# Reshaping a nanobody against holo-[acyl-carrier-protein] synthase

A lone tryptophan sits among the phenylalanines and charged residues of a helical patch on holo-[acyl-carrier-protein] synthase from Mycobacteriales. Together with a neighbouring proline-rich loop, that patch was the site for this nanobody. Every structure and binding verdict here came from prediction, not measurement.

Target: MNRVGIDIAEVARVEESLALFGPRFTTRVFTSREIDDCAGDARRLTARWAAKEAAVKALRLGPDVPTPPREAEVVGTPHGPELRLHGGLAAHARRQGWIRAELSLTHTDASAAAVVLAELAEPDPGR

Starting nanobody: EVQLVESGGGLVQAGGSLRLSCVASGITIKDDTLAWYRQPPGNERDWVATIEGGTLYYADSVKGRFTVSRDNAKNTLYLQMNSLEPEDTATYYCWDRYMDIWGQGTLVTVSS

Predicted structure:
């Protein structure tokens, strides 16, 4: 069984937050690894934000569930970005039977988008 | 400094109404997902209401009695609470998802 989440986000929102608040904004929303991987590029940061939103959508959590953005981390690797879940989001994914999650990102000067595709284990017929 | 500050709490008789405010400073909240939570005395924090885009969500216990809204010009989130019951007694908190910031809370006490 598969779950999918997609999000598109505006670079201008992140640019405004960077200009007004700098590290106060980035350290609250992003991990130190994400900040380092993006090297100050607002388009890349916006893609990470879209990835966090896409991950939450793939989890199908109700509006009553807090979703701290740092708990959905995007890590750069030699083979592309990877999604890593932490804390409460990781616990939700485990309870749902998430086996793996794939992530794809893209951006323009104005927008960034992310897709998360999660593969879930089949329910155990014997429980 | 980035912060959310709740106000409007107080003591009210059952059946009464209150309007809570959550004023944001240091951030613009107009496009953010925002929520109200409450913590009854001695209990866990419970979800109350969320505004996400143009969509409003409510816990079953408050549907029809509470209304969440946002005034972008004042950078403020509101919770209108009508037909209050003693079970609504709690400290009420607002939360901004984008910045992962909570307010300090405002106490609502509903007496019978």
């Amino acid at each position: 069984m598969n779950r999918v989440g997609i999000d598109i986000a505006e670079v201008a929102r992140v640019e405004e937050s960077l200009a007004l608040f700098g590290p106060r904004f980035t350290t609250r929303v992003f991990t130190s690894r994400e900040i380092d991987d993006c090297a100050g590029d607002a388009r890349r940061l916006t893609a990470r934000w879209a990835a966090k939103e896409a991950a939450v959508k793939a989890l199908r959590l109700g509006p009553d569930v807090p979703t701290p953005p740092r708990e959905a981390e995007v890590v750069g690797t030699p083979h592309g970005p990877e999604l890593r879940l932490h804390g409460g989001l990781a616990a939700h994914a485990r309870r749902q039977g998430w086996i793996r999650a794939e992530l794809s990102l893209t951006h323009t000067d104005a927008s960034a988008a992310a897709v998360v595709l999660a593969e879930l284990a089949e329910p155990d017929p014997g429980r | 400094e980035v912060q959310l500050v709740e106000s409007g709490g107080g003591l009210v008789q059952a059946g009464g109404s209150l309007r809570l405010s959550c004023v944001a400073s240091g951030i613009t909240i107009k496009d953010d997902t925002l929520a109200w939570y409450r913590q009854p005395p001695g209990n866990e924090r419970d979800w109350v209401a969320t505004i996400e885009g143009g969509t409003l969500y409510y816990a079953d216990s408050v549907k029809g009695r509470f209304t969440v809204s946002r005034d972008n010009a004042k950078n403020t989130l509101y919770l209108q609470m009508n037909s209050l019951e003693p079970e609504d007694t709690a400290t009420y908190y607002c939360w901004d998802r984008y910045m992962d910031i909570w307010g300090q809370g405002t106490l609502v006490t509903v007496s019978s």

Numbering is sequential along each chain. Each round mutated the reference, meaning the best nanobody so far, and was compared with it.

## Round 1: T28D and D100Y

Thr28 in CDR1 made a backbone hydrogen bond to the target's Arg13, and Asp100 in CDR3 lay against the target's Pro68 and Pro69. The double mutant was predicted to bind much worse and had no reliable pose. Tyrosine may have been too bulky beside the prolines, though either mutation could have been responsible.

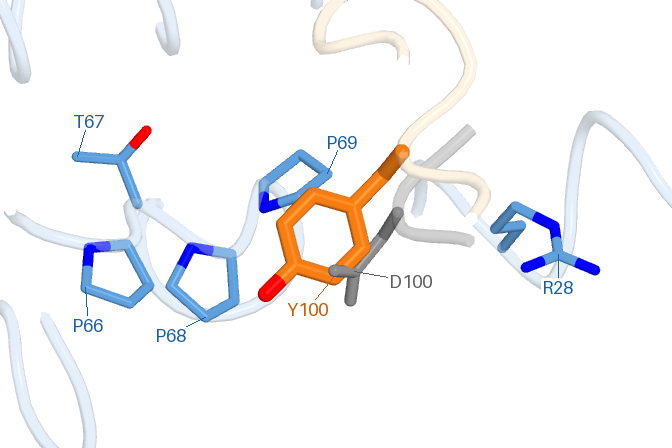
D100Y near the target's Arg28 and Pro66 to Pro69, with the old side chain gray, the new one orange and target residues blue. These views use one predicted model apiece and draw its polar contacts as dashes; the discussion ignores those that don't recur across predictions.

## Round 2: M99D and D100R

Met99 in CDR3 rested on the target's Phe25, while Asp100 met the prolines. By the model, this variant was far less likely to bind, and its position was uncertain. Putting a charge against an aromatic ring was one plausible cost, and reversing the neighbouring charge was another.

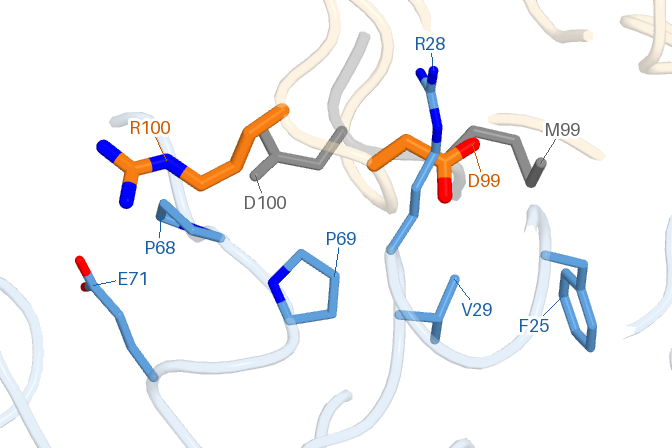
M99D and D100R overlaid on the reference pose, near the target's Phe25, Arg28, Pro68 and Pro69.

## Round 3: G26N and Y98K

Gly26 in CDR1 grazed the target's Phe21, and Tyr98 in CDR3 packed against the target's Arg13, Phe25 and Trp49. The pair was predicted to improve binding and became the reference.

Asn26 only brushed the target's Phe21 and Arg24, while Lys98 kept the Trp49 contact alone. The nanobody's Trp95 and Arg97 now packed against the target's Thr67, and Met99 against its Arg28, although some contacts went, including Asp32's salt bridge to the target's Arg13. A flexible lysine, which can lie along an aromatic ring, may have let CDR3 settle differently, but neither mutation was tested alone.

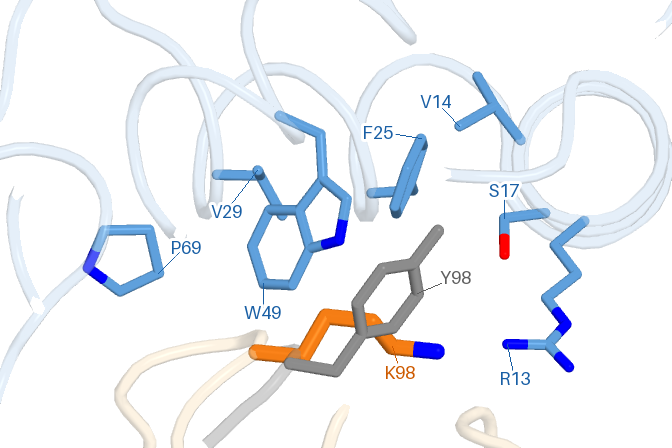
Y98K among the target's Arg13, Phe25 and Trp49.

## Round 4: K98E and M99D

Lys98 leaned on the target's Trp49. Met99 packed against the target's Phe25 and Arg28, also bonding to the latter through the backbone. Making both acidic was expected to reduce affinity sharply, and no dependable complex emerged. Carboxylates probably suited this aromatic surface poorly, with the target's Glu53 also nearby.

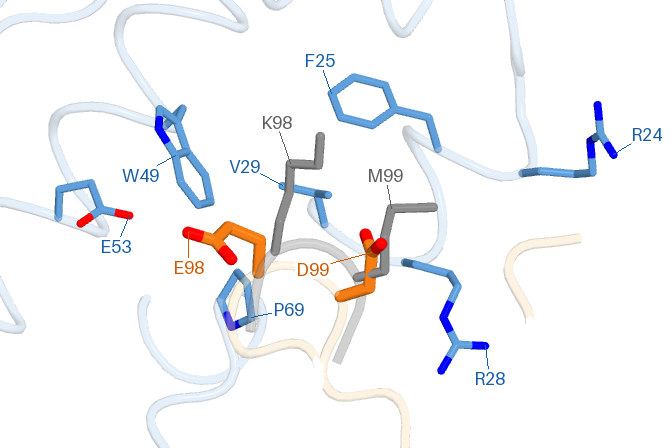
K98E and M99D overlaid on the reference pose, near the target's Phe25, Arg28, Trp49 and Glu53.

## Round 5: I27F

Ile27 in CDR1 by now made only glancing contact with the target's Phe21. With phenylalanine there, the nanobody was predicted to bind much more tightly, and I27F was carried forward. The new ring also just skimmed that residue, so the contacts did not explain the gain.

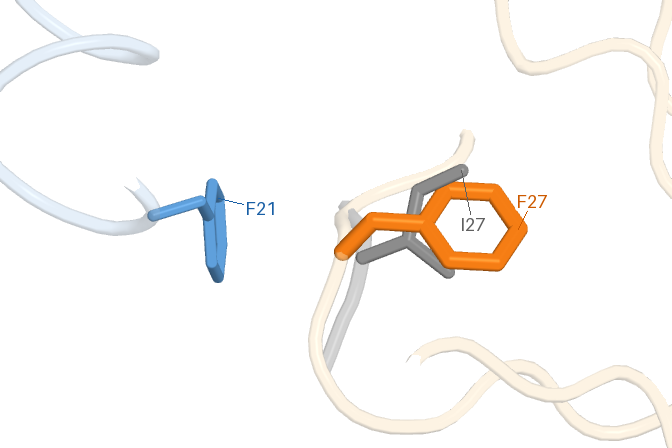
I27F beside the target's Phe21.

## Round 6: D31Y and K98F

Asp31 in CDR1 formed a salt bridge with the target's Arg13, and Lys98 lay on the target's Trp49. Replacing both with aromatics was predicted to impair binding.

Tyr31 found no stable partner, while Phe98 spread across the target's Arg13, Val14, Phe25 and Trp49. The nanobody's Asp32 regained its salt bridge, but Val2 and Met99 stopped packing against the target's Arg28. This partly echoed the starting arrangement, suggesting that a ring at 98 gained contacts at its neighbours' expense.

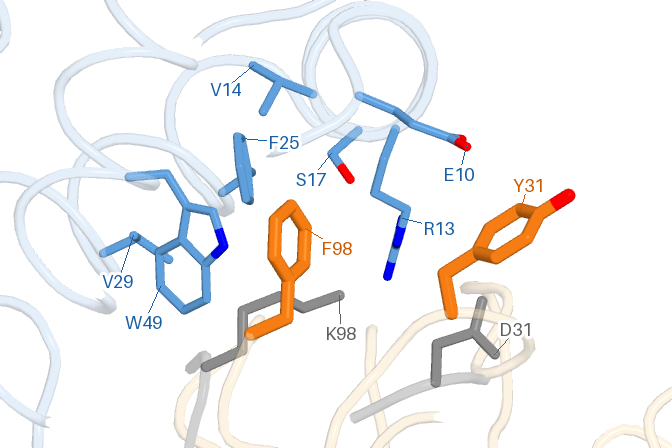
D31Y and K98F near the target's Arg13, Val14, Phe25 and Trp49.

## Round 7: F27R and D31G

Phe27 skimmed the target's Phe21, and Asp31 paired with the target's Arg13. The model rated this variant far less likely to bind.

Arg27 only brushed the target's Phe21 and Trp49, Gly31 held nothing steadily, and the nanobody shifted. Its Trp47 and Thr50 lost their hydrogen bonds to the target's Pro63 backbone, its Tyr37 slipped off Pro66, and its Asp32 ended up near the target's like-charged Glu53. Altering CDR1 apparently disturbed the distant grip on the proline-rich loop.

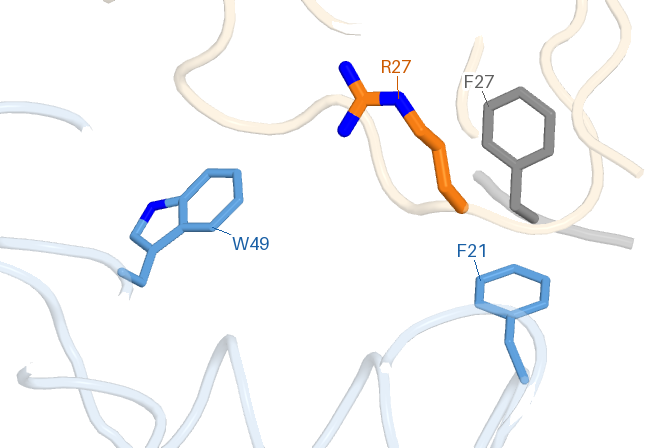
F27R near the target's Phe21 and Trp49.

## Round 8: T50S and W95D

Thr50 in CDR2 touched the target's Pro63 and hydrogen-bonded to its backbone, while Trp95 in CDR3 covered the target's Pro66 and Thr67. Predicted binding was much weaker, with no trustworthy pose. Serine kept a hydroxyl, so trading a broad ring for a small charged group seemed the likelier cause.

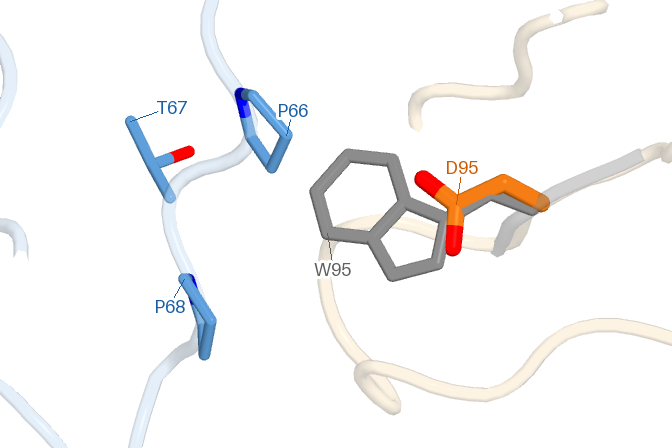
W95D overlaid on the reference pose, beside the target's Pro66, Thr67 and Pro68.

## Round 9: R97L

Arg97 in CDR3 made a salt bridge with the target's Glu53. It also packed against the target's Thr67, hydrogen-bonding to both its side chain and backbone. Leucine alone was expected to reduce affinity greatly, and the model could not place the nanobody with confidence. A nonpolar side chain could supply none of those polar links, which probably explained the loss.

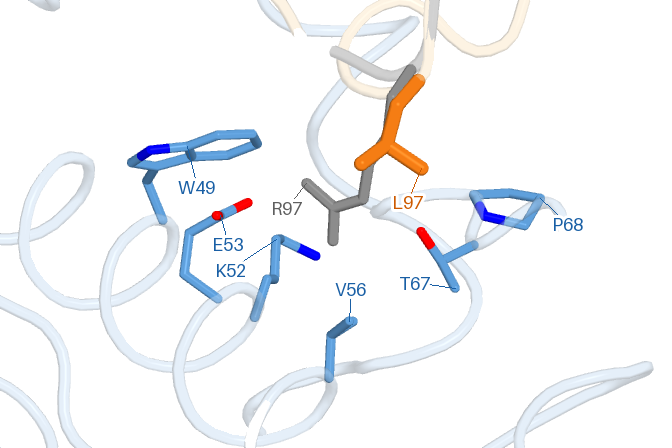
R97L overlaid on the reference pose, near the target's Trp49, Glu53 and Thr67.

## Round 10: R97G and K98R

Arg97 linked the target's Glu53 and Thr67, with Lys98 next door on the target's Trp49. This variant was predicted to bind far worse and lacked a convincing pose. An arginine one position along apparently could not stand in for the one removed.

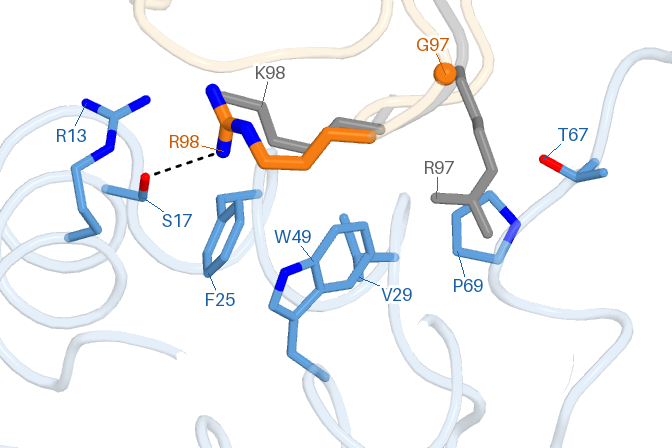
R97G and K98R near the target's Phe25, Trp49 and Thr67.

## Round 11: F27Y and K30S

Phe27 lightly touched the target's Phe21, and Lys30 in CDR1 sat near the target's Arg13, a like charge. Together the mutations were predicted to impair binding severely.

Tyr27 packed more fully against that phenylalanine, and Ser30 had no lasting contact. However, the nanobody's Asp31 lost its salt bridge and Asp32 approached the target's Glu53. That rearrangement may have outweighed any relief from removing the repulsion.

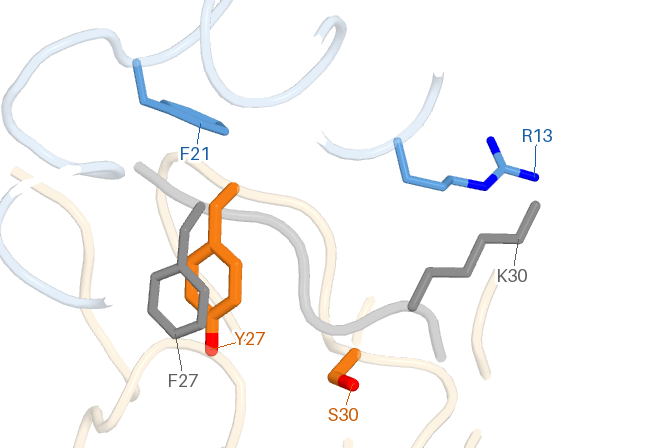
F27Y and K30S near the target's Arg13 and Phe21.

## Round 12: Y57S

Tyr57 in CDR2 rested against the target's Pro63. The serine variant was predicted to bind more weakly. Ser57 still reached the proline, but probably offered it a poorer surface than an aromatic face did.

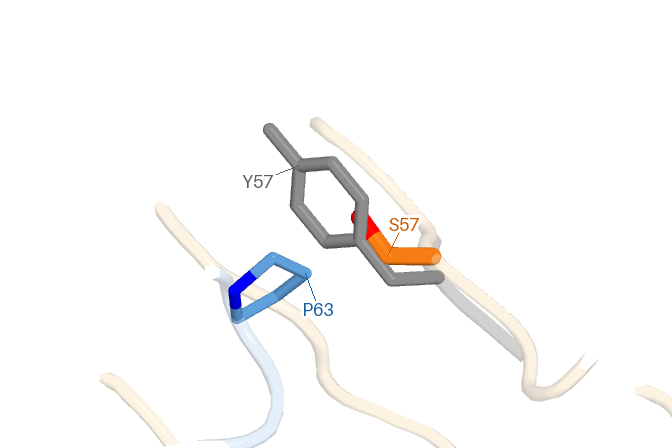
Y57S beside the target's Pro63.

## Round 13: D31P and R97L

Asp31 and Arg97 formed salt bridges with the target's Arg13 and Glu53, respectively. Without them, the model found binding far less likely and gave no reliable placement. R97L had done as much alone, so little could be learned about the proline.

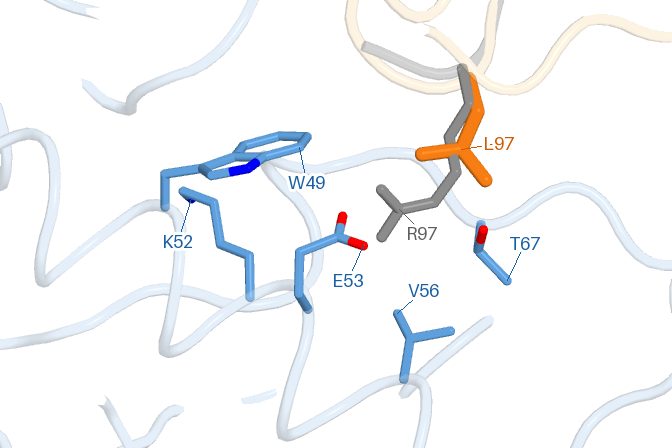
R97L overlaid on the reference pose, near the target's Lys52, Glu53 and Thr67.

## Round 14: R97K

Lysine preserved the positive charge with which Arg97 met the target's Glu53, beside its bonds to the target's Thr67. The swap was expected to cut affinity steeply, and the pose was uncertain. Charge alone seemed insufficient: arginine's flat guanidinium group can donate hydrogen bonds to separate partners across a wider span than lysine's amine.

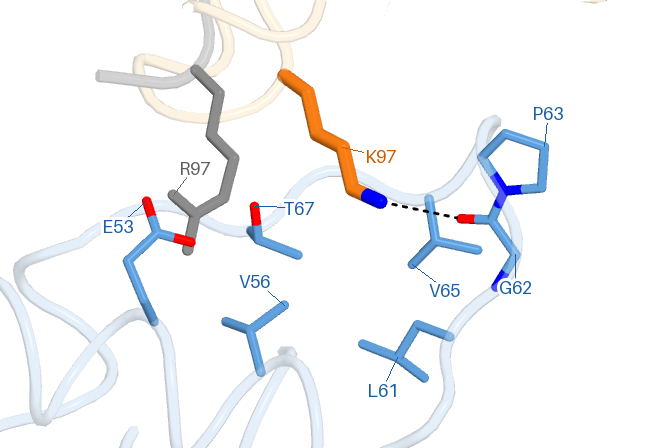
R97K near the target's Glu53, Val56 and Thr67.

## Round 15: R97G and K98Y

Arg97 held the target's Glu53 and Thr67, and Lys98 touched the target's Trp49. The resulting nanobody was predicted to bind much more weakly.

Gly97 merely grazed the target's Trp49 and Pro69. Tyr98 recovered its original packing and hydrogen-bonded to the target's Ser17, while Met99 again lost its packing against the target's Arg28. The ring's extra contacts apparently could not compensate for the missing arginine.

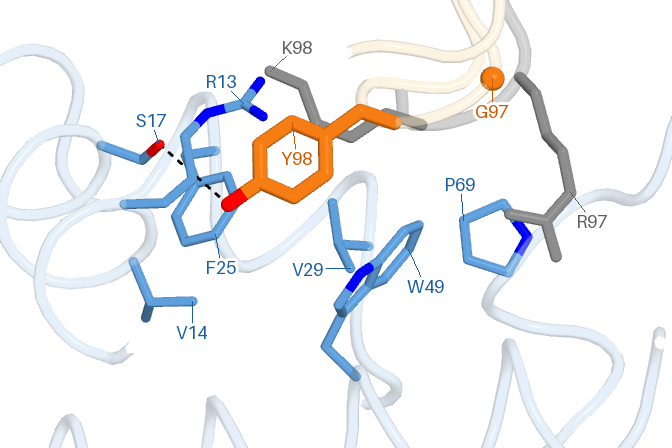
R97G and K98Y among the target's Arg13, Ser17, Phe25 and Trp49.

## Round 16: D31L and R97Y

Asp31 paired with the target's Arg13, and Arg97 bridged the target's Glu53 and Thr67. Binding was predicted to be far worse, with no credible pose. Tyrosine offered a hydroxyl but no positive charge, which fitted the other results at 97, although Leu31 may have contributed.

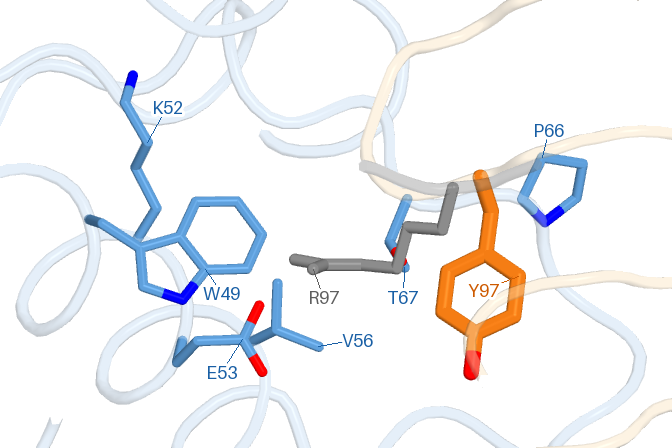
R97Y overlaid on the reference pose, near the target's Trp49, Glu53 and Thr67.

## Round 17: D31Y and E52K

Asp31 was salt-bridged to the target's Arg13, while Glu52 in CDR2 had no consistent target contact. This pair was expected to enhance affinity and became the reference.

Tyr31 now packed against that arginine, plausibly through a cation–π interaction, and the nanobody's Lys52 still made no steady contact. D31Y had been part of a predicted loss alongside K98F, so its companions seemed to matter. Neither mutation could be credited separately.

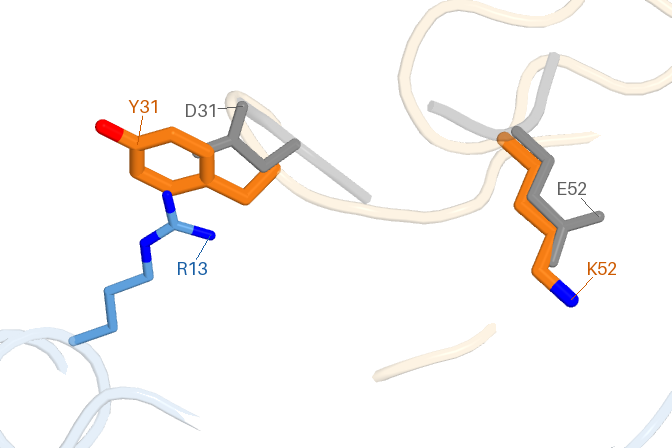
D31Y and E52K, with the target's Arg13.

## What the target wants

The best design came from round 17. It carried G26N, I27F, D31Y, E52K and Y98K, had a confidently modelled interface and was predicted to bind far better than the start.

Final nanobody: EVQLVESGGGLVQAGGSLRLSCVASNFTIKYDTLAWYRQPPGNERDWVATIKGGTLYYADSVKGRFTVSRDNAKNTLYLQMNSLEPEDTATYYCWDRKMDIWGQGTLVTVSS

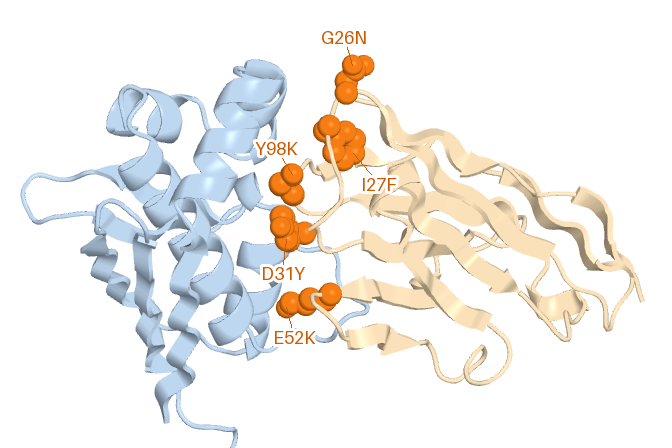
The final complex, with the target pale blue, the nanobody pale orange and the mutated side chains as orange spheres.

Above all, the predictions favor arginine at nanobody position 97, joining the target's Glu53 and Thr67. Even lysine did not substitute. They also favor aromatic cover for the target's Pro63 to Thr67 loop from the nanobody's Tyr37, Trp47, Tyr57 and Trp95, with Tyr37, Trp47 and Thr50 hydrogen-bonding to its backbone. Of these, only Tyr57 was tested alone.

On the helices, the favored design placed Lys98 against the target's Trp49, Met99 against its Phe25 and Arg28, and Tyr31 against its Arg13, with Asp100 beside the loop's Pro68. Phenylalanine at nanobody position 27 gave a large predicted gain despite little contact.

With the caveat that most came from paired mutations, the predictions argue against acids at nanobody positions 95, 98 and 99, large replacements at 100, a ring at 98, and CDR1 changes that bring Asp32 near the target's Glu53.